The target is a protein from Lactobacillaceae that contains an RNA polymerase sigma-70 region 4 domain. The sequence used here may represent only one domain of it.

Target sequence: MKTEIEVTKIFVYYVRSALIRRSFQLYREQLNQIEAIPYDTWLIEKLMKSETPQLLERMSFNDIWHMEDFVDNDQLSIALSELNIRQKFILYWKFVENASDYQIGELLGVSGQTISQQRRYALSILADRYFSS

The binder is a helical miniprotein of 91 residues.

Starting design: SQLERYRAYAERKRERFREARALGDERVIAIVRRVAERLARRVARQTEDEDDREFFAELAEEFEELRRDGEIPLERLARLLDRLVERIRAA

Here is the predicted structure of the unmutated complex.
């Protein structure tokens, strides 16, 4: 049974995520965006990590193009389905194969720094789609 | 809109089914049945229209019943996918 504190934390998190999204562009410069990691992206990483055991058990490399079909969270599945194949490739190797950004960069012919940026971008799209509506 | 995303998702799975059917890929066919069932249940939970709720809940049950025969009836799965895609209306 969830405690009243746990329910309150979930509600506050949801409200903060919505408020951050609506005000993000207005305050990004004043809030020194360097220190503000979008709260939505943190949650999406947590959600992806929670799916990793099922993905590891159910997927192979040949399934990357429909990775979203192997997650149990329907809303995350729909959001994943909107990513392109390169973005799914990066997320698969990061979360399912536990590869470093450097290792993914070797597979794709780019630097690990490039992969870090593209992975963060893919996660930001995923968060936007997951929390949209 | 969210309904636009649901319909696009369903359309992608219908296309995926057609490709898997042509290749005889039974694993992907089974996956399409499962994810279509889950989408239909999700739409049913989110719609306020009672007729739509009943339609999508019944459709989800029909998708689930396909699993019970061991081999998925391909023509029926195709028809259920068509019904799913066509009934999800964009706002």
């Amino acid at each position: 049974m969830k405690t009243e504190i746990e329910v309150t934390k979930i509600f506050v998190y949801y409200v903060r995520s919505a408020l951050i999204r609506r005000s993000f562009q207005l305050y990004r410069e004043q809030l020194n965006q360097i220190e503000a990691i979008p709260y939505d992206t943190w949650l999406i990483e947590k959600l992806m990590k929670s799916e990793t055991p099922q993905l590891l058990e159910r997927m192979s490399f040949n399934d990357i193009w429909h990775m979203e079909d192997f997650v149990d969270n329907d809303q995350l599945s729909i959001a994943l389905s909107e990513l392109n194949i390169r973005q799914k490739f990066i997320l698969y190797w990061k979360f399912v194969e536990n590869a470093s950004d450097y290792q993914i960069g070797e597979l794709l012919g780019v630097s690990g720094q490039t992969i870090s940026q593209q992975r963060r971008y893919a996660l930001s799209i995923l968060a936007d789609r997951y929390f949209s509506s | 809109s969210q309904l636009e995303r649901y319909r696009a998702y369903a359309e992608r799975k219908r296309e995926r089914f057609r490709e898997a059917r042509a290749l005889g890929d039974e694993r992907v066919i089974a996956i399409v049945r499962r994810v279509a069932e889950r989408l239909a249940r999700r739409v049913a939970r989110q719609t306020e229209d009672e007729d739509d709720r009943e339609f999508f809940a019944e459709l989800a049950e029909e998708f689930e019943e396909l699993r019970r025969d061991g081999e998925i009836p391909l023509e029926r799965l195709a028809r259920l996918l068509d019904r799913l895609v066509e009934r999800i209306r964009a706002a």

The site is a largely helical, acidic surface of the target, running from about N62 to E82, with R129 and its neighbors at one edge. In the starting design, binder helix 1 lies along target S77, I78, S81 and E82 and reaches E68 and D69. Binder helix 2 sits against target D69, F70, D72, D74 and Q75. All the structures and effects on binding described here are computed, so they are plausible estimates rather than measurements.

## Round 1: R5M/R38L

With R5M/R38L in place, predicted binding falls. In the starting design, binder R5 on helix 1 forms a salt bridge with target E82, rests against E82 and R129, and hydrogen bonds to the R129 backbone. Binder R38 on helix 2 bridges to target D74 and hydrogen bonds to the D72 backbone.

Methionine and leucine can reproduce neither the charge pairing nor these hydrogen bonds, and the variant has no reliably predicted binding mode. Lost polar contacts are a likely cause, though the cost cannot be divided between the changes. The starting design remains the running best.

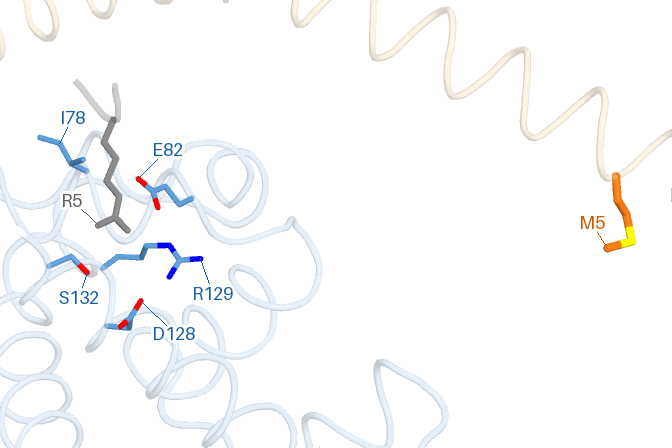
R5M is overlaid on the earlier design's pose, with the old side chain in gray, the new one in orange, and target I78, E82, D128, R129 and S132 in blue. Each close-up shows one of several predicted models, with close polar atoms joined by dashes; some don't hold up in repeat predictions, and the text doesn't count them.

## Round 2: K13R

Predicted binding after K13R is worse than that of the running best. Binder K13, on helix 1, forms salt bridges with target E68 and D69. Arginine keeps the positive charge, yet the variant cannot be placed on the target with confidence. Its broad, flat guanidinium group may fit these carboxylates less well than the compact amino group of lysine. K13 is retained.

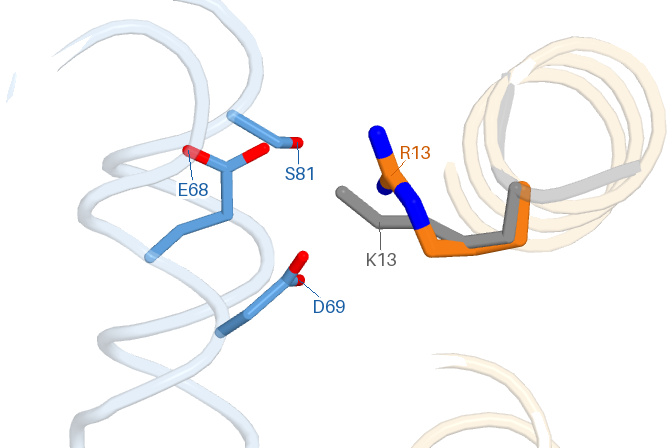
K13R is overlaid on the earlier design's pose beside target E68, D69 and S81.

## Round 3: R5Q/R42N

When R5Q/R42N is introduced into the running best, modelled binding declines. Both replacements are polar, but they are neutral and shorter than arginine. Glutamine cannot form the salt bridge from binder position 5 to target E82, and asparagine may not reach target Q75, to which R42 hydrogen bonds from helix 2. No dependable pose emerges to tell these possibilities apart, and both changes are dropped.

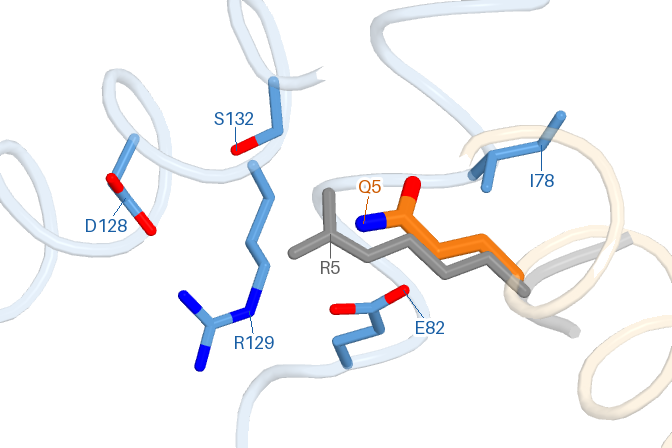
R5Q is superimposed on the earlier design's pose among target I78, E82, D128, R129 and S132.

## Round 4: R7L/T47V

For R7L/T47V, the predicted verdict on binding is strongly favorable. Binder position 7 lies in helix 1 and position 47 in a loop, and neither makes lasting contact with the target before or after the change.

The differences appear elsewhere. Binder R16 now lies against target H66 and forms a salt bridge with D69, while R38 trades its hydrogen bond to the D72 backbone for a salt bridge with that residue. Binder R27 loses its bridge to target D63, and R5 no longer holds its charge close to that of target R129. The more hydrophobic residues may alter how the binder's helices settle, but this is an inference, and neither can be credited alone. The variant becomes the running best.

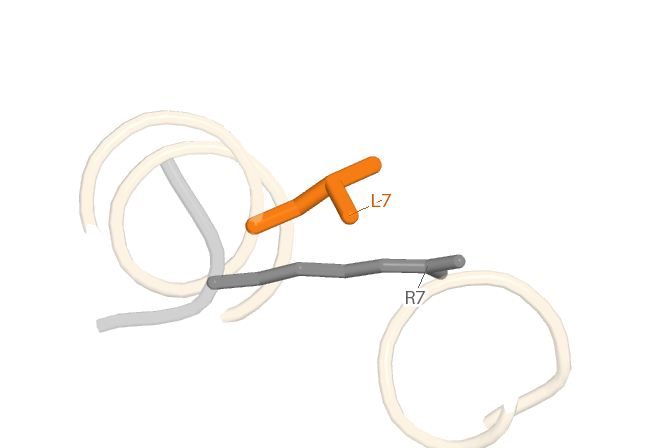
R7L is shown with no target residue near enough to be drawn.

## Round 5: V85I

The prediction for V85I is that it leaves binding about the same. Binder position 85 is in helix 4, and neither valine nor isoleucine engages the target there. Binder R12 loses a hydrogen bond to the backbone of target S81, with no evident cost. Adding one carbon away from the interface appears to be tolerated, and the running best is unchanged.

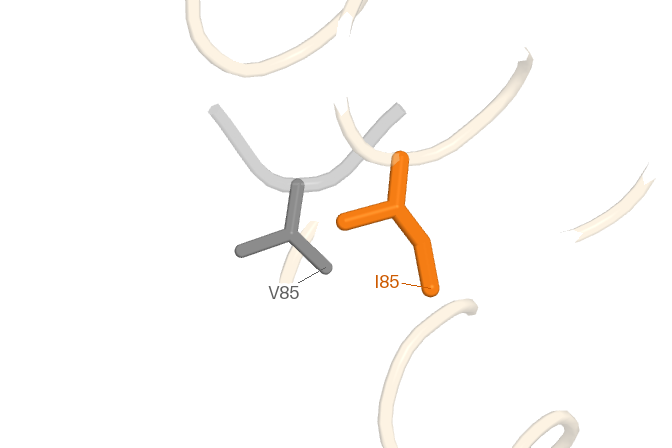
V85I is shown with no target residue within drawing range.

## Round 6: R5F

With R5F in place, computed binding falls sharply. In the running best, binder R5 pairs with target E82, lies along R129, and hydrogen bonds to both S132 and the R129 backbone. Phenylalanine offers a surface for packing but no charge or hydrogen bond donor, and the complex is no longer confidently modelled. Because this change stands alone, it shows that position 5 matters in its own right, probably through that polar network. R5 stays.

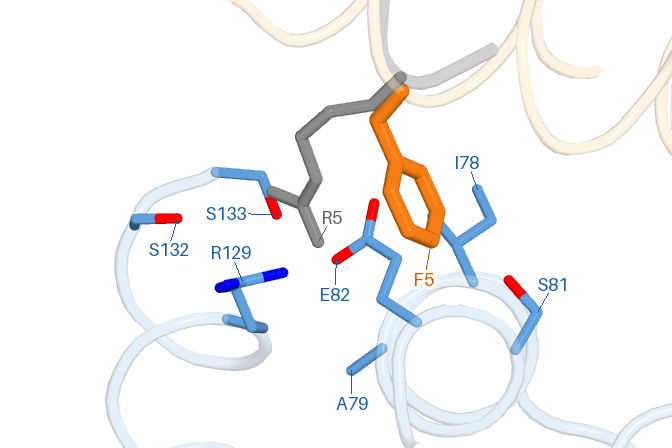
R5F is laid over the earlier design's pose near target I78, E82, R129, S132 and S133.

## Round 7: V35K/V85I

Binding after V35K/V85I is predicted to be better than that of the running best. Binder V35, on helix 2, only grazes target D69. The longer lysine rests against D69 and hydrogen bonds to the backbone of V71, bringing a positive charge into an acidic region. I85 still makes no lasting target contact.

Elsewhere, binder R27 gains a hydrogen bond to target Q25. Binder R5 gains a salt bridge with target D128, but loses its bond to the R129 backbone and comes close to that residue's positive charge. Since V85I alone was neutral on the same background, V35K is the likely source of the gain. Both changes are carried forward.

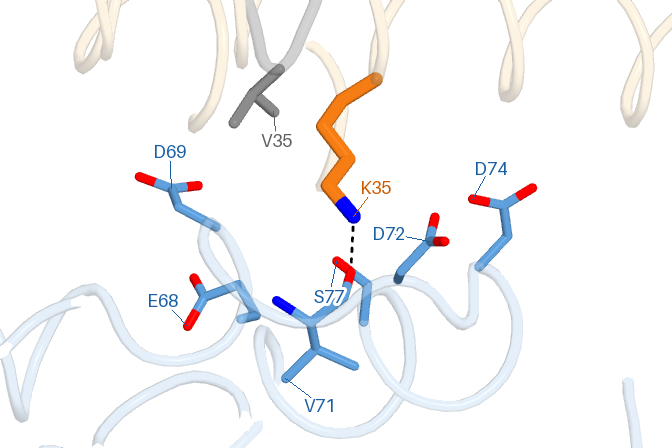
V35K is shown with target E68, D69, V71, D72, D74 and S77.

## Round 8: Y9L

When Y9L is introduced, predicted binding declines steeply. Binder Y9, on helix 1, hydrogen bonds to target S77 and packs against I78 and S81. Leucine is hydrophobic but has neither the reach of the ring nor its hydroxyl group, and no trustworthy pose is found. This mixed polar and nonpolar patch seems to suit tyrosine, although the result does not separate the value of the ring from that of the hydroxyl. Y9 is kept.

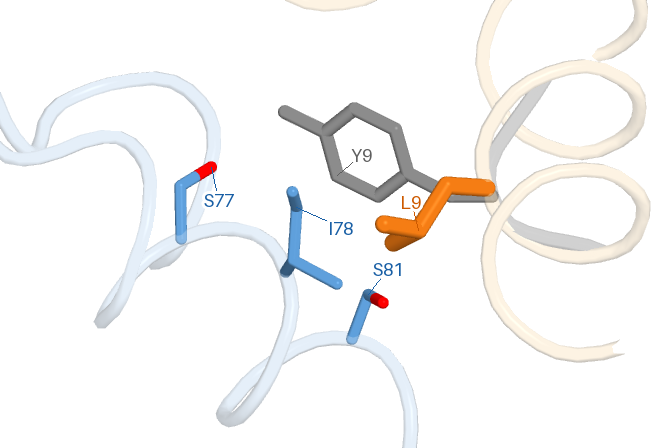
Y9L is overlaid on the earlier design's pose next to target S77, I78 and S81.

## Round 9: R16K

For R16K, the computed verdict on binding is strongly unfavorable. Binder R16, on helix 1, lies against target H66 and forms a salt bridge with D69. Lysine preserves both interactions, and adds a hydrogen bond to H66 and packing against D69.

The contacts therefore do not explain the loss. The shape of the guanidinium group may matter beside the histidine ring, and a conserved charge is evidently no guarantee of an equivalent prediction. The running best keeps R16.

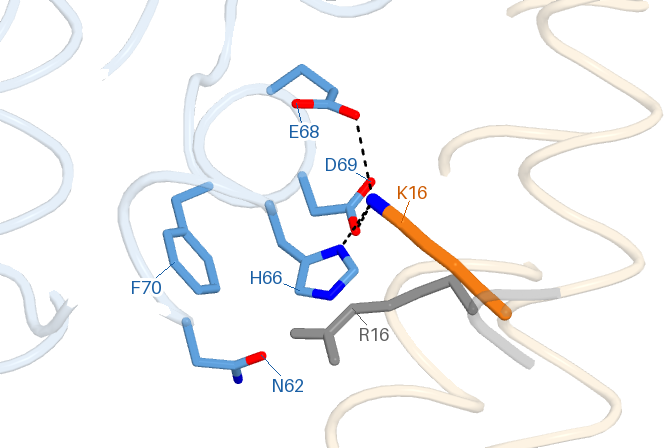
R16K is shown among target N62, H66, E68, D69 and F70.

## Round 10: A36G

The predicted effect of A36G is to enhance binding. Binder position 36 follows K35 in helix 2 and has no persistent target contact as either residue. Across the interface, binder Y9 now also packs against target S77, and R5 regains its hydrogen bond to the R129 backbone while giving up the bridge to D128.

Glycine usually destabilizes a helix, so this is no general recipe. Removing the methyl group may allow a small adjustment in the binder's packing that seats helix 1 better. A36G joins the running best.

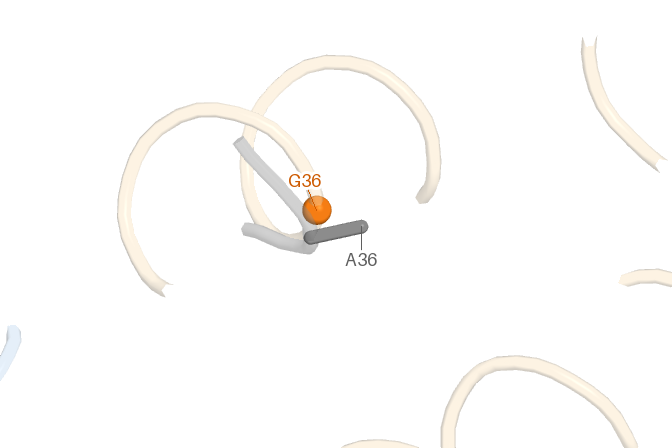
A36G is shown with no target residue close enough to appear.

## Round 11: R34F/K35R

With R34F/K35R in place, modelled binding drops markedly. Binder R34, on helix 2, forms a salt bridge with target D72, whereas phenylalanine makes no stable contact. At position 35, arginine loses lysine's packing against target D69, but hydrogen bonds to the backbones of D69 and V71 and bridges to D74.

The new polar contacts do not rescue the variant. Losing the D72 bridge is a plausible cause, but a cost from K35R cannot be excluded. Neither change is kept.

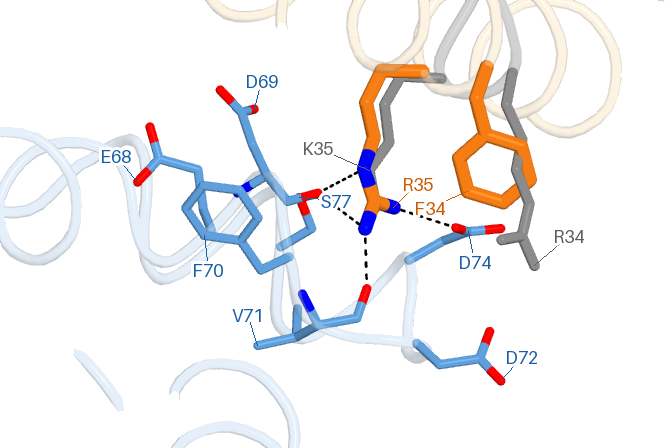
R34F/K35R is shown with target D69, F70, V71, D72 and D74.

## Round 12: R5H/R16E

Expected binding after R5H/R16E is much worse than that of the running best. Binder H5 still touches target E82 and R129, but makes a hydrogen bond to E82 in place of the salt bridge and loses the bonds to S132 and the R129 backbone. Binder E16 remains against target H66 while placing a negative charge beside D69, which turns an attraction into a likely repulsion. Binder Y9 also loses its packing against target S77. Either change could account for the decline, and both are discarded.

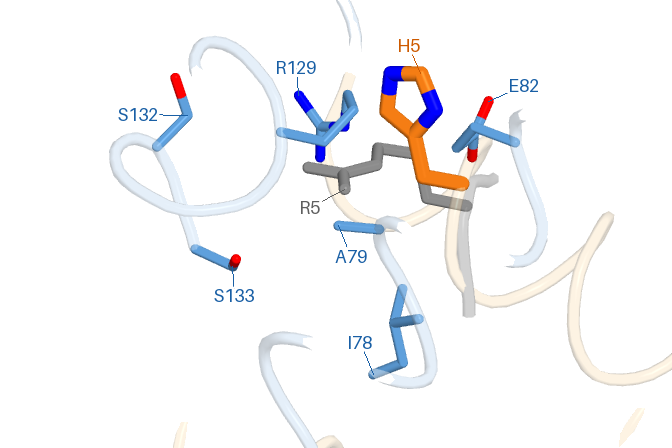
R5H is shown near target I78, E82, R129, S132 and S133.

## Round 13: R12H

When R12H is introduced, computed binding weakens greatly. Binder R12, on helix 1, rests on target S81 and hydrogen bonds to its backbone. The shorter, mostly neutral histidine loses both contacts and bonds to target E68 instead. Since the backbone bond disappeared without evident cost in round 5, the lost packing or positive charge may matter more. R12 is retained.

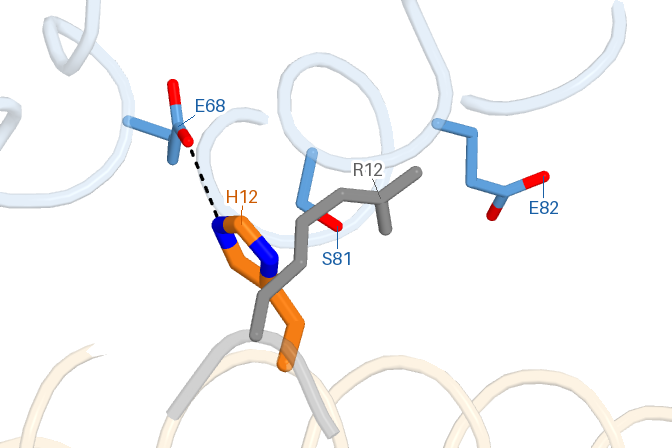
R12H is shown with target E68, S81 and E82.

## Round 14: R5K/Y9I

For R5K/Y9I, the predicted verdict on binding is highly unfavorable, and the binder's placement becomes uncertain. Lysine keeps the charge that binder R5 presents to target E82, but is less able to hydrogen bond to R129 and S132 at once. Isoleucine, like leucine before it, lacks the ring and hydroxyl that binder Y9 sets against target S77, I78 and S81. Losing tyrosine might be enough to explain the result, so the effect of lysine alone remains open. The running best stands.

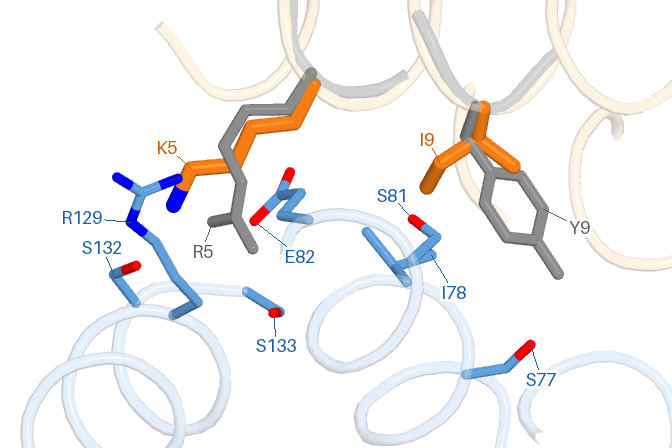
R5K/Y9I is superimposed on the earlier design's pose with target S77, I78, S81, E82, R129 and S132.

## Round 15: R5H/L39Y

The prediction for R5H/L39Y is that it greatly reduces binding. Histidine again removes the long, charged side chain that links binder position 5 to target E82, R129 and S132. Binder L39, on helix 2, only brushes target I78, and the larger tyrosine could crowd that region. With no reliable pose and no test of L39Y alone, crowding remains a conjecture. Neither change is carried forward.

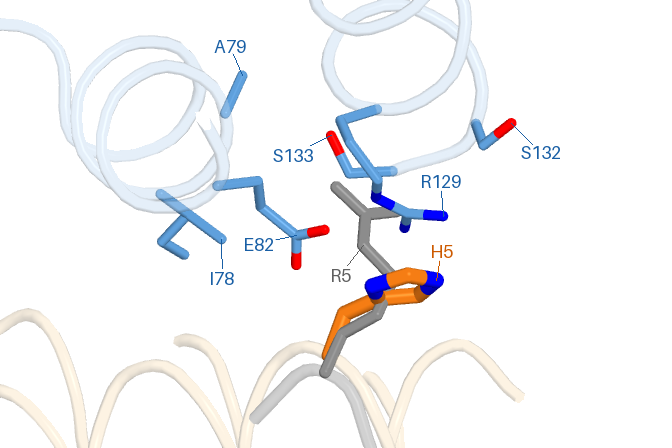
R5H is shown beside target I78, A79, E82, R129 and S132.

## Round 16: R34E/R38I

With R34E/R38I in place, predicted binding falls. Binder E34 replaces the salt bridge to target D72 with a close approach of like charges. Binder I38 keeps the packing of R38 against target D74 but cannot form its salt bridge, and Y9 loses its packing against target S77. Helix 2 thus presents less positive charge to the acidic patch, which probably explains the decline, although the separate contributions are unknown. Both changes are dropped.

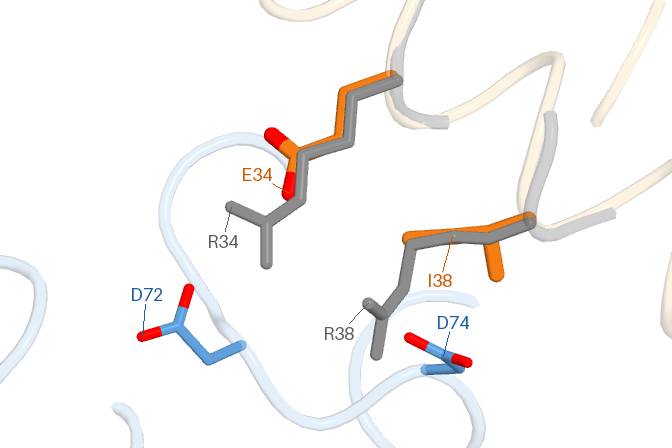
R34E/R38I is shown with target D72 and D74.

## The resulting design

The best design overall is the one from round 10, carrying R7L/V35K/A36G/T47V/V85I. Its interface is confidently modelled, and its predicted binding is far better than that of the starting design.

Final design: SQLERYLAYAERKRERFREARALGDERVIAIVRRKGERLARRVARQVEDEDDREFFAELAEEFEELRRDGEIPLERLARLLDRLIERIRAA

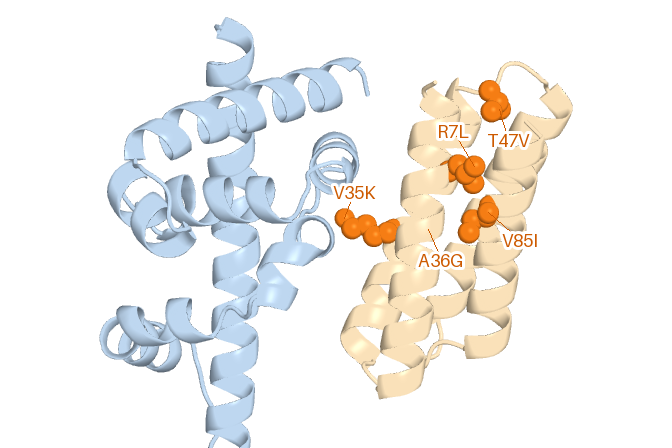
The whole complex is shown with the target in pale blue, the binder in pale orange, and the side chains that differ from the start as orange spheres.

## What the target wants from a binder

The predictions favor a positively charged face with particular side chain shapes. On binder helix 1, they favor arginine at position 5 for target E82, R129 and S132, arginine at 12 for S81, lysine at 13 for D69, and arginine at 16 for H66 and D69. Tyrosine is preferred at binder position 9, where it both packs and hydrogen bonds in the patch formed by target S77, I78 and S81.

On helix 2, the predictions favor lysine at position 35, reaching target D69 and the V71 backbone. They also support arginines at 34 and 38, facing target D72 and D74, although these were only changed alongside other residues. Binder Y6 against target I78, I31 against D69 and F70, and R27 against Q25 complete the modelled interface but were not varied. Positions without direct contact also deserve attention, since R7L/T47V and A36G improve the prediction.

The predictions argue against placing acidic residues opposite the target's aspartates, replacing its arginine partners with neutral side chains, or substituting an aliphatic residue for binder Y9. They also warn against treating lysine and arginine as interchangeable: binder position 13 favors lysine and position 16 arginine, even though both face target D69.